# Designing a minibinder against an actinomycete NUDIX hydrolase

An arginine sits midway along a helix of this target, a NUDIX hydrolase from Actinomycetes, with a loop to one side and a strand to the other. A 75-residue minibinder lies across all three. Every structure here, and every rise or fall in binding, is a computed prediction that no measurement has confirmed.

Target sequence: MNREKIHQAKNFALYSESFSTPKSGEIRKISYVDQPGVAIAVPILQDGSIMLVEQWRPLIGQTLLECPGGKVEKGETPEMGLRRELSEEVGLRPATLRPLGHFYSSVGASTERIHCFVATDFSSADRSVKDKERITLKKFKEAELLDILRTTILPDGKTQIALTSYFSSKGI

Starting binder: NTIEQIEAKIKELEEATPKFLEYLREKFEELRNGKGLSEEDRKEIIEEVKKNTKYFVDYVEEMLEIIEELLKKLQ

Structure prediction before any mutation:
């Protein structure tokens, strides 16, 4: 109602909005980015290995290890968007998606919600030509990932959260 | 079991379809009522709808293929 659009970029909008504090009624003016949701997967292959990707991240100037996934487009559910992204990026179509939950990536500054799933029971699909050039597939045994997670934090926070949530769901 | 897996796919489709249809309705209302839209703005809306409609068609096709595979397991 009092939301002011400050700037429209290709993939997000910047807003200023006033909110009433629940108890005091104090008005807080907050600037934030309205962003689409994201869906990512922990893909468990038939042999029990986990398929991740490596992707160049220009804002950081590094290639990062990540769970595959991407933006949820308008009109999509998180599952629908994730199935599309897995097909395009990894060439895999999961029969089964099990939700792990969701979280907010930067709740004080952005509306971005990240949905996490375990993906299993794959059939093949064609990767997009564009994604073949930008994204490298990386396969891991669970023990390799557990060792990494035990000794360091992954630079991609959503991948850290999804992998940790997956292993916690198994009691590890 | 296989029947529960089919039921889960039906439930996923039941959640996705109304969301996509509402998106279409909203976009066509924007085109109908969008006084002050530039020609470029209208073209962008139409291209977005085309893209997202293709995504939905592909999604439904994938889900039906999964259901077909599950039906084979019941035999």
């Amino acid at each position: 109602m009092n939301r002011e659009k400050i700037h429209q970029a290709k993939n997000f909008a910047l807003y200023s909005e006033s909110f009433s504090t629940p108890k005091s009624g104090e008005i807080r003016k907050i600037s934030y980015v309205d962003q689409p949701g994201v869906a990512i997967a922990v893909p468990i292959l038939q042999d029990g290995s986990i398929m991740l990707v490596e992707q160049w991240r220009p804002l950081i100037g590094q290639t990062l290890l990540e769970c595959p996934g991407g933006k949820v487009e308008k009109g999509e559910t998180p599952e629908m968007g994730l199935r599309r992204e897995l097909s395009e990026e990894v060439g895999l179509r999961p029969a089964t998606l099990r939700p792990l939950g969701h979280f907010y990536s930067s709740v004080g500054a952005s509306t971005e919600r990240i949905h996490c799933f375990v993906a299993t029971d794959f059939s093949s699909a064609d990767r997009s030509v564009k994604d073949k050039e930008r994204i490298t597939l990386k396969k891991f045994k669970e023990a390799e990932l557990l060792d990494i997670l035990r000794t360091t934090i992954l630079p991609d926070g959503k991948t850290q959260i999804a992998l940790t949530s997956y292993f916690s769901s198994k009691g590890i | 079991n296989t029947i529960e897996q089919i039921e889960a796919k039906i439930k996923e489709l039941e959640e996705a379809t109304p969301k996509f249809l509402e998106y279409l309705r909203e976009k066509f209302e924007e085109l109908r009522n969008g006084k002050g839209l530039s020609e470029e703005d209208r073209k962008e809306i139409i291209e977005e709808v085309k893209k997202n409609t293709k995504y939905f068609v592909d999604y439904v096709e994938e889900m039906l293929e999964i259901i077909e595979e599950l039906l084979k397991k019941l035999q």

The binder's first helix sets E12 against target E79 and R83, and K19 and Y23 against the loop, E73 to T77. Its second helix runs from that loop, past target M80, R83 and R84, to R93 and A95 in the strand. Each step makes substitutions in the binder and compares the result with the parent, the best design so far.

## Step 1: K19->Q and Y55->L

Problem: What happens with glutamine facing the target loop and leucine replacing a second-helix tyrosine?

Solution: The pair gives a predicted loss. Q19 hydrogen-bonds to the backbone of target E76 and keeps T77 but lets go of G75. L55 meets target E73 and R84, as tyrosine does. Smaller side chains may cover this surface less well.

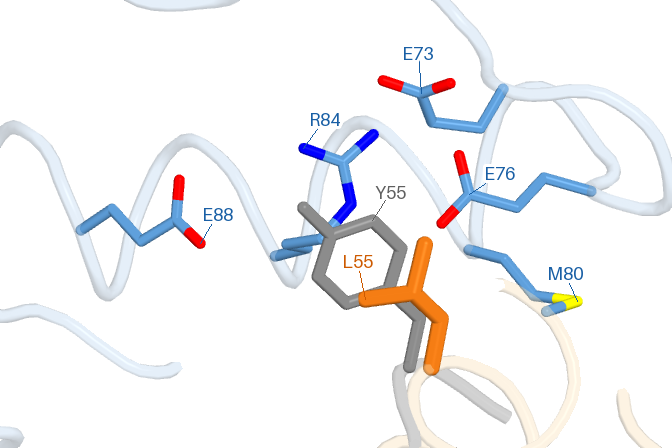
Y55->L near target E73, M80 and R84, with the old side chain gray, the new one orange and target residues blue. Here and below, any dashes link polar atoms that lie close in one sampled model; some don't hold up in repeat predictions, and the text doesn't count them.

## Step 2: E48->K and Y59->S

Problem: How does the second helix respond to a charge reversal and a small serine?

Solution: The variant underperforms badly in silico and cannot be placed reliably. In the parent, E48 forms a salt bridge with target K74, and Y59 rests on target M80 and R83. Lysine could repel K74, while serine probably leaves a gap.

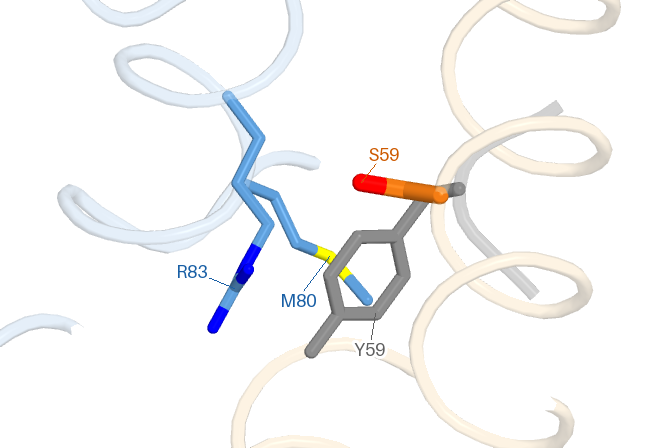
Y59->S beside target M80 and R83.

## Step 3: F20->M and Y55->F

Problem: What follows from a flexible side chain at 20 and a ring without its hydroxyl at 55?

Solution: This design comes out behind in the prediction. M20 settles against target G75, which phenylalanine only grazes. However, F55 keeps target R84 without reaching E73, and binder E62 stops leaning on R83. The hydroxyl may help span the helix and loop.

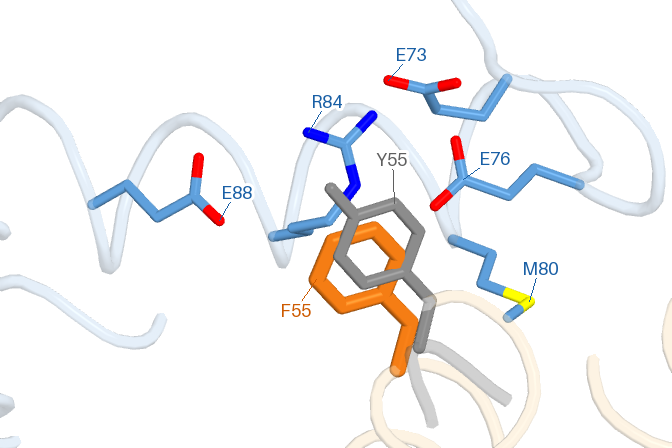
Y55->F near target E73 and R84.

## Step 4: Y59->V and I66->K

Problem: Do valine at 59 and lysine at 66 suit the target's helix and strand?

Solution: The predicted loss is large, and no dependable binding arrangement emerges. Valine is probably too short to cover target M80 and R83. Lysine puts a charge where the parent's I66 makes a nonpolar contact with target A95. Either could be responsible.

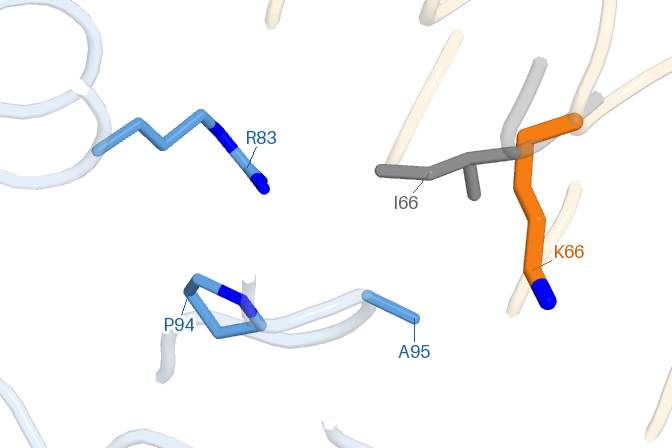
I66->K near target R83, P94 and A95.

## Step 5: Y55->R and Y59->F

Problem: What if both second-helix tyrosines change, to arginine and phenylalanine?

Solution: The prediction is essentially a tie, and the parent stays. F59 still covers target M80 and R83, suggesting that the ring matters more than its hydroxyl. R55 lies along target R84 despite their shared charge. Binder E48, K51 and N52 lose their polar links to target E73 and K74, and the contacts do not explain why this costs so little.

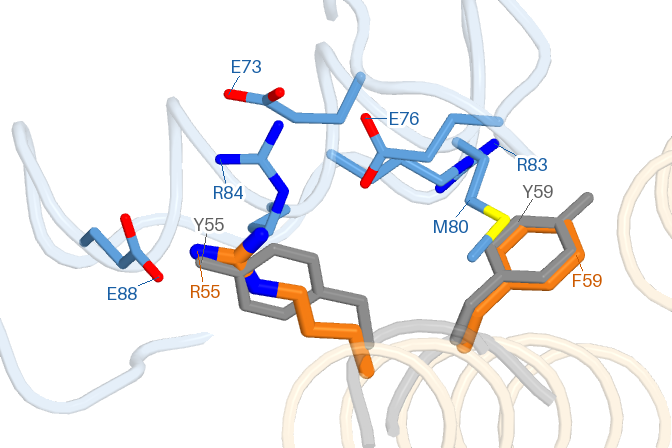
Y55->R and Y59->F near target E73, M80, R83 and R84.

## Step 6: Y23->R and Y55->F

Problem: How does arginine over the target loop fare alongside phenylalanine at 55?

Solution: Together they are predicted to destabilize the complex severely. R23 still touches target K74 and G75 but brings a positive charge beside K74. F55 again misses target E73, and the salt bridges from binder E48 and K51 disappear. Repulsion may contribute.

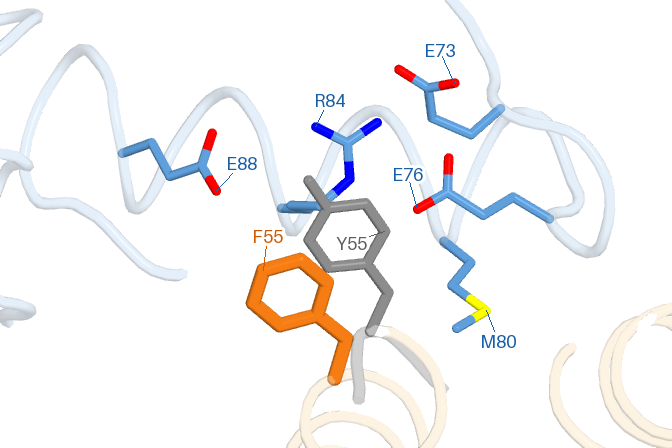
Y55->F with target E73, E76 and R84.

## Step 7: E12->Y and Y23->T

Problem: Can the first helix gain a ring at 12 and give one up at 23?

Solution: The variant falls far behind in the prediction, with its position on the target uncertain. Tyrosine cannot reproduce the salt bridge from E12 to target R83, and threonine probably covers less of target K74 and G75.

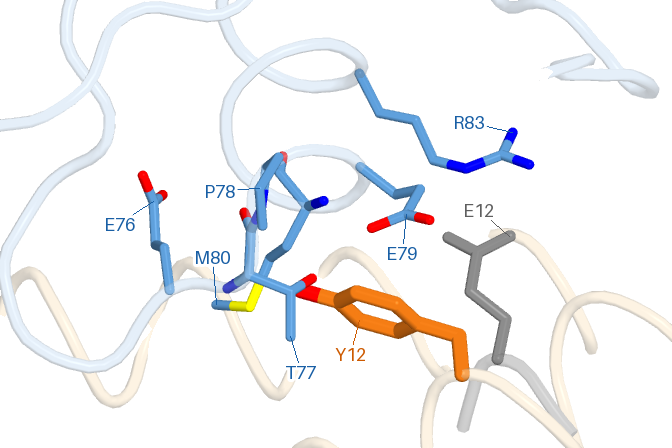
E12->Y near target E79, M80 and R83, with the variant laid onto the parent's pose.

## Step 8: K19->A and Y55->W

Problem: What comes of shrinking position 19 while enlarging 55?

Solution: A large predicted loss results. W55 hydrogen-bonds to target E76 and spreads over M80, R83 and R84. Yet A19 only brushes target G75 and T77, and binder E48, K51 and N52 lose their links to the loop. A well-connected tryptophan apparently cannot offset the other changes.

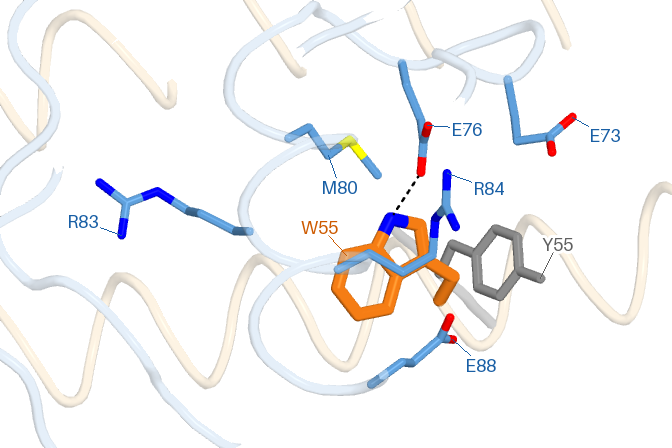
Y55->W among target E76, M80, R83 and R84.

## Step 9: K19->W and I66->A

Problem: What about enlarging 19 and shrinking 66?

Solution: This pair underperforms in silico. W19 retains lysine's contacts with target G75, E76 and T77 and adds a hydrogen bond to the E76 backbone. Binder A16 and F20 gain contacts too. But A66 no longer holds target A95, and binder E48 parts from K74, which may outweigh those additions.

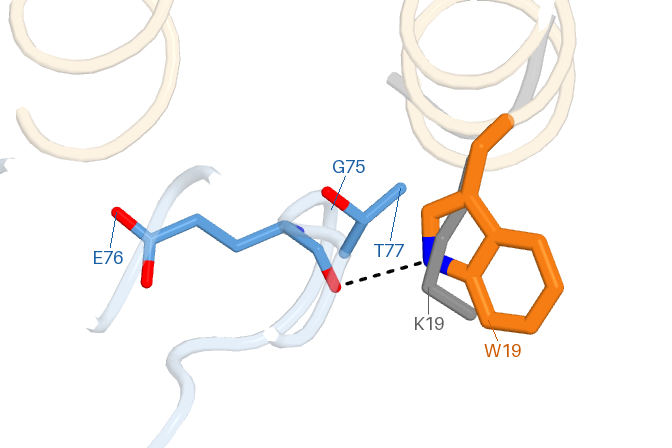
K19->W against target G75, E76 and T77.

## Step 10: E12->H and E62->F

Problem: Can rings replace the glutamates flanking target R83?

Solution: The change is predicted to destabilize the complex greatly. H12 keeps only target E79, and F62 lies against R93, P94 and A95. Binder Y59 gains a hydrogen bond to E79, while E48 and N52 release K74. Leaving R83 without an acidic partner is a plausible cause.

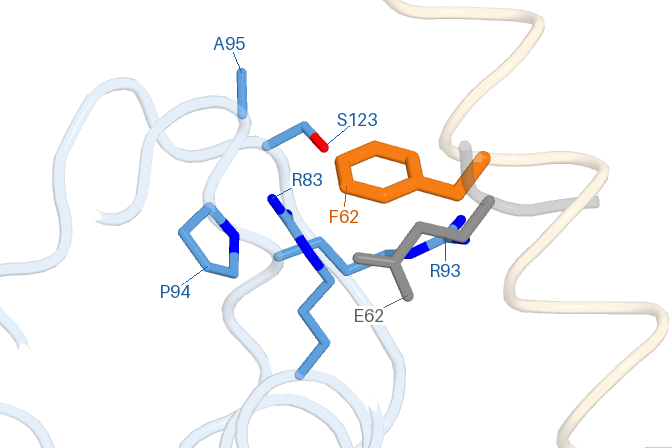
E62->F near target R83, R93, P94 and A95.

## Step 11: Y23->L and Y55->F

Problem: How does leucine at 23 fare with phenylalanine at 55?

Solution: The design comes out behind in the prediction. L23 preserves contact with target K74 and G75, but F55 misses E73, and the loop links from binder E48, K51 and N52 vanish. The setback is milder than in step 6, which differs only at 23, so leucine seems to suit this spot better than arginine.

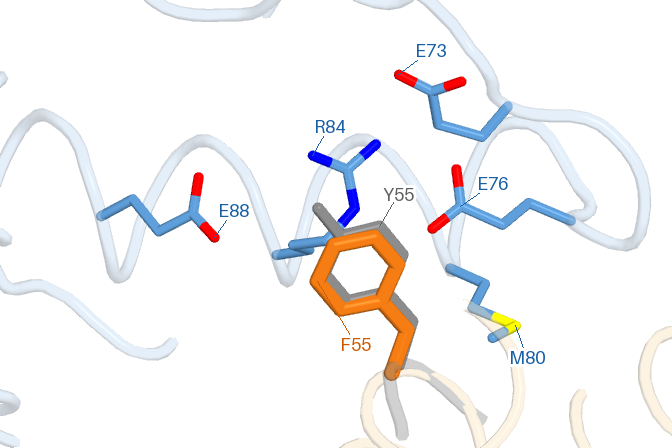
Y55->F beside target E73, M80 and R84.

## Step 12: K9->D and E65->T

Problem: What do aspartate at 9 and threonine at 65 do near the target strand?

Solution: They bring a heavy predicted loss and no trustworthy pose. Aspartate removes the like-charge pairing of K9 with target R83, but cannot donate lysine's hydrogen bond to the A95 backbone. Threonine gives up the salt bridge from E65 to target R93, which may be the costlier change.

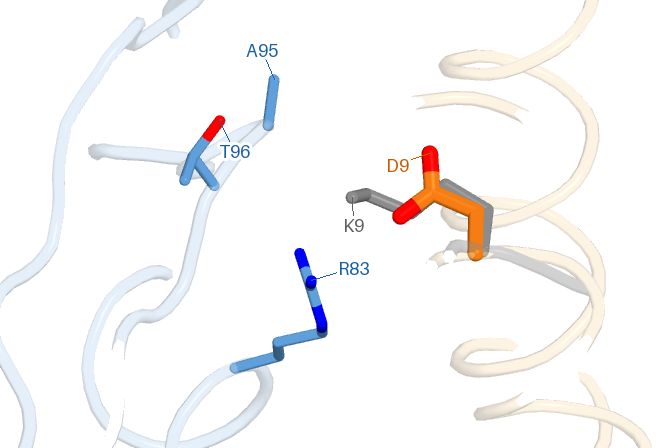
K9->D near target R83, A95 and T96, with the variant laid onto the parent's pose.

## Step 13: Y55->W and M63->D

Problem: How does tryptophan at 55 combine with an acid near target R83?

Solution: The variant underperforms by a wide margin in silico, and its placement is unreliable. In the parent, M63 lies against R83. Aspartate offers an opposite charge but is short and costly to bury. Tryptophan, also present in step 8, could equally be at fault.

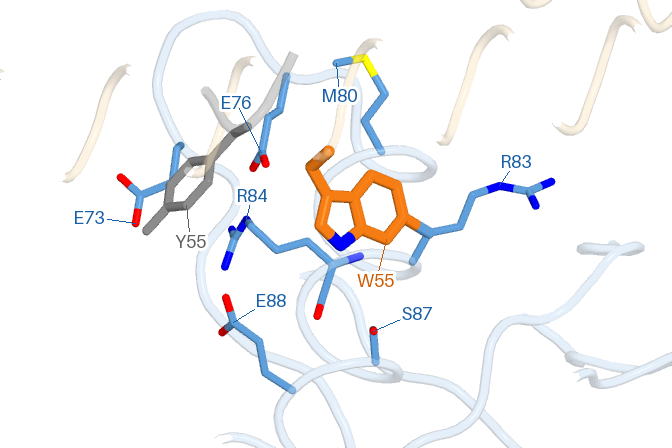
Y55->W near target E76, M80, R83 and R84.

## Step 14: K9->L and E62->Q

Problem: What if a positive and a negative residue near target R83 both become neutral?

Solution: The result is a predicted gain, and this design becomes the parent. L9 only lightly meets target R83 and A95, but the like-charge pairing is gone. Q62 keeps R93 and gives up R83, salt bridge included. Binder Q5 now hydrogen-bonds to target T96 and D121, and A16 reaches M80. Relieved repulsion and a closer fit at the strand may both help, though neither substitution is tested alone.

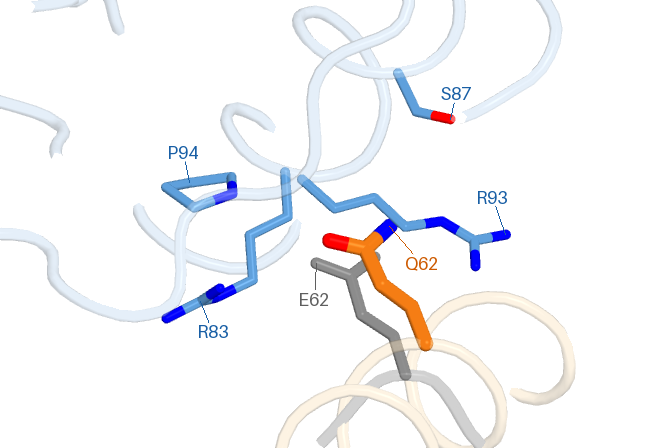
E62->Q near target R83 and R93.

## Step 15: K27->R and E65->I

Problem: How does the new parent take arginine at 27 and isoleucine at 65?

Solution: It suffers a large predicted loss and adopts a different pose. Position 27, formerly near target K74, now lies against R83, another positive charge. I65 has no lasting target contact. As in step 12, removing the salt bridge to R93 may help unseat the binder.

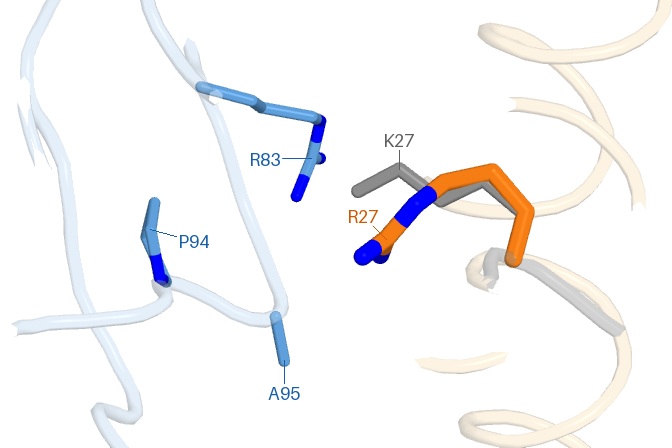
K27->R near target R83, P94 and A95, with the old binder laid onto the new pose.

## Step 16: K50->I and Q62->M

Problem: What do two more hydrophobic side chains in the second helix bring?

Solution: The variant outperforms the parent in silico and replaces it. M62 touches both target R83 and R93, probably fitting along their nonpolar stems, although binder A16 leaves M80. Position 50 makes no lasting target contact either way. Methionine is the likelier contributor, but an indirect effect of I50 remains possible.

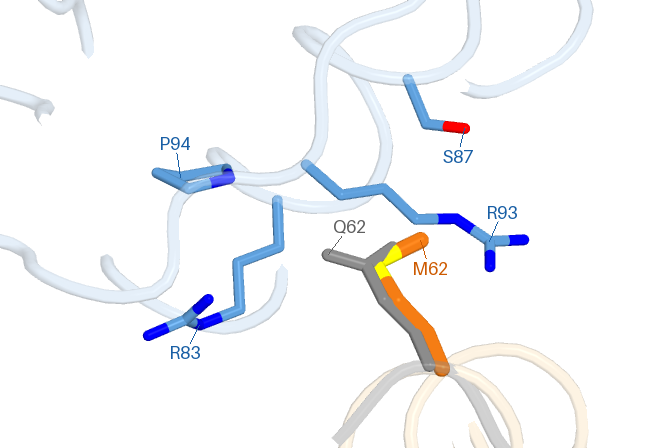
Q62->M near target R83 and R93.

## Step 17: Q5->H and M62->Y

Problem: Do polar rings at 5 and 62 suit the target strand?

Solution: They are predicted to destabilize the complex. H5 hydrogen-bonds to target T96 and the A95 backbone but loses D121. Y62 bonds to S123 and the R93 backbone and touches P94, leaving R83. Binder E12 also stops leaning on R83, and E48 loses K74. The new hydrogen bonds may come at the expense of the overall fit.

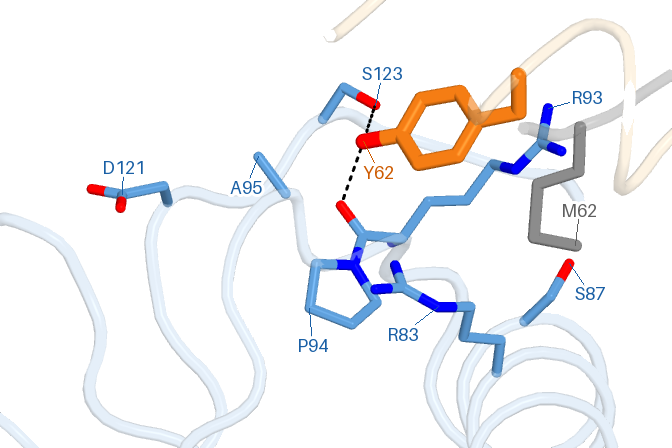
M62->Y near target R83, R93, P94 and S123.

## Step 18: F56->Y and M62->I

Problem: What follows from a hydroxyl at 56 and a branched side chain at 62?

Solution: The pair comes out behind in the prediction. Y56 rests on target M80 as phenylalanine does, while I62 keeps R93 but loses R83. Binder A16 and I66 pick up M80 and R93, respectively. Isoleucine may be too short and stiff to span the arginines.

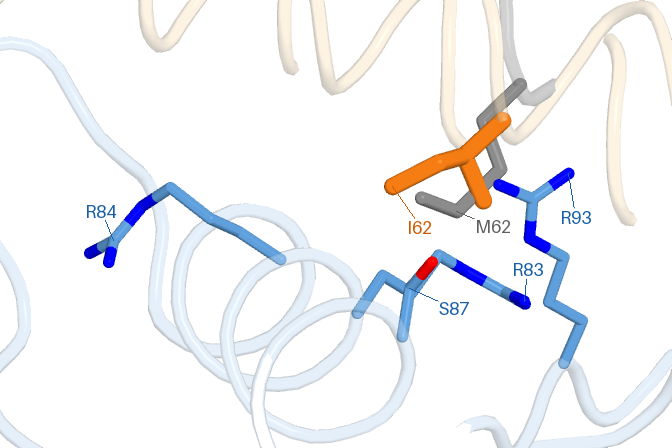
M62->I near target R83 and R93.

## The resulting design

The best design is that of step 16, carrying K9->L, K50->I and E62->M, the last by way of glutamine. It comes out far ahead of the start in the prediction, with a confidently modelled interface. In it, binder E69 also hydrogen-bonds to target S123, and L70 touches A95.

Final binder: NTIEQIEALIKELEEATPKFLEYLREKFEELRNGKGLSEEDRKEIIEEVIKNTKYFVDYVEMMLEIIEELLKKLQ

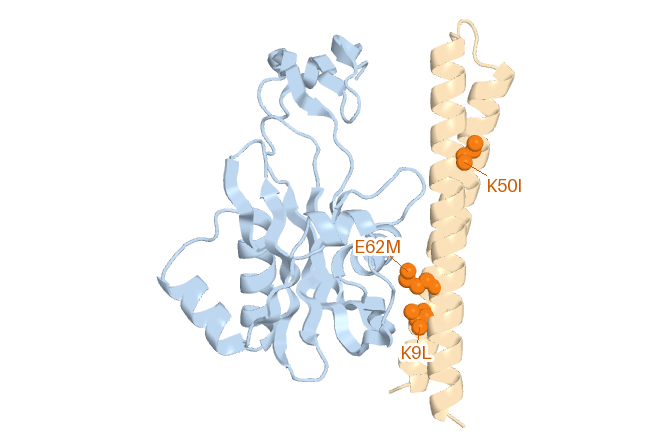
The whole final complex, with the target pale blue, the binder pale orange and side chains that differ from the start as orange spheres.

## What this target wants

Because the substitutions come in pairs, these preferences are inferences. Around target M80 and R83, the predictions favor a hydrophobic cover: an aromatic ring at binder 59, with F56 and M63 alongside. They also favor an acid at 12 to pair with R83, and leucine over lysine at 9. At 62, a flexible, unbranched, neutral side chain fares best, especially methionine.

Along the target strand, they favor keeping binder E65 opposite R93, a sizeable hydrophobic residue at 66 against A95, and Q5 bonding to T96 and D121. At the loop, the favored design keeps K19, Y23 and Y55, with E48, K51 and N52 supplying polar links, though step 5 suggests those links can be spared.

The predictions argue against small residues at 59, a positive charge at 23, removing the acids at 12 and 65, and rings at 62. Extra contacts alone are a poor guide, since several variants add them and still lose predicted binding.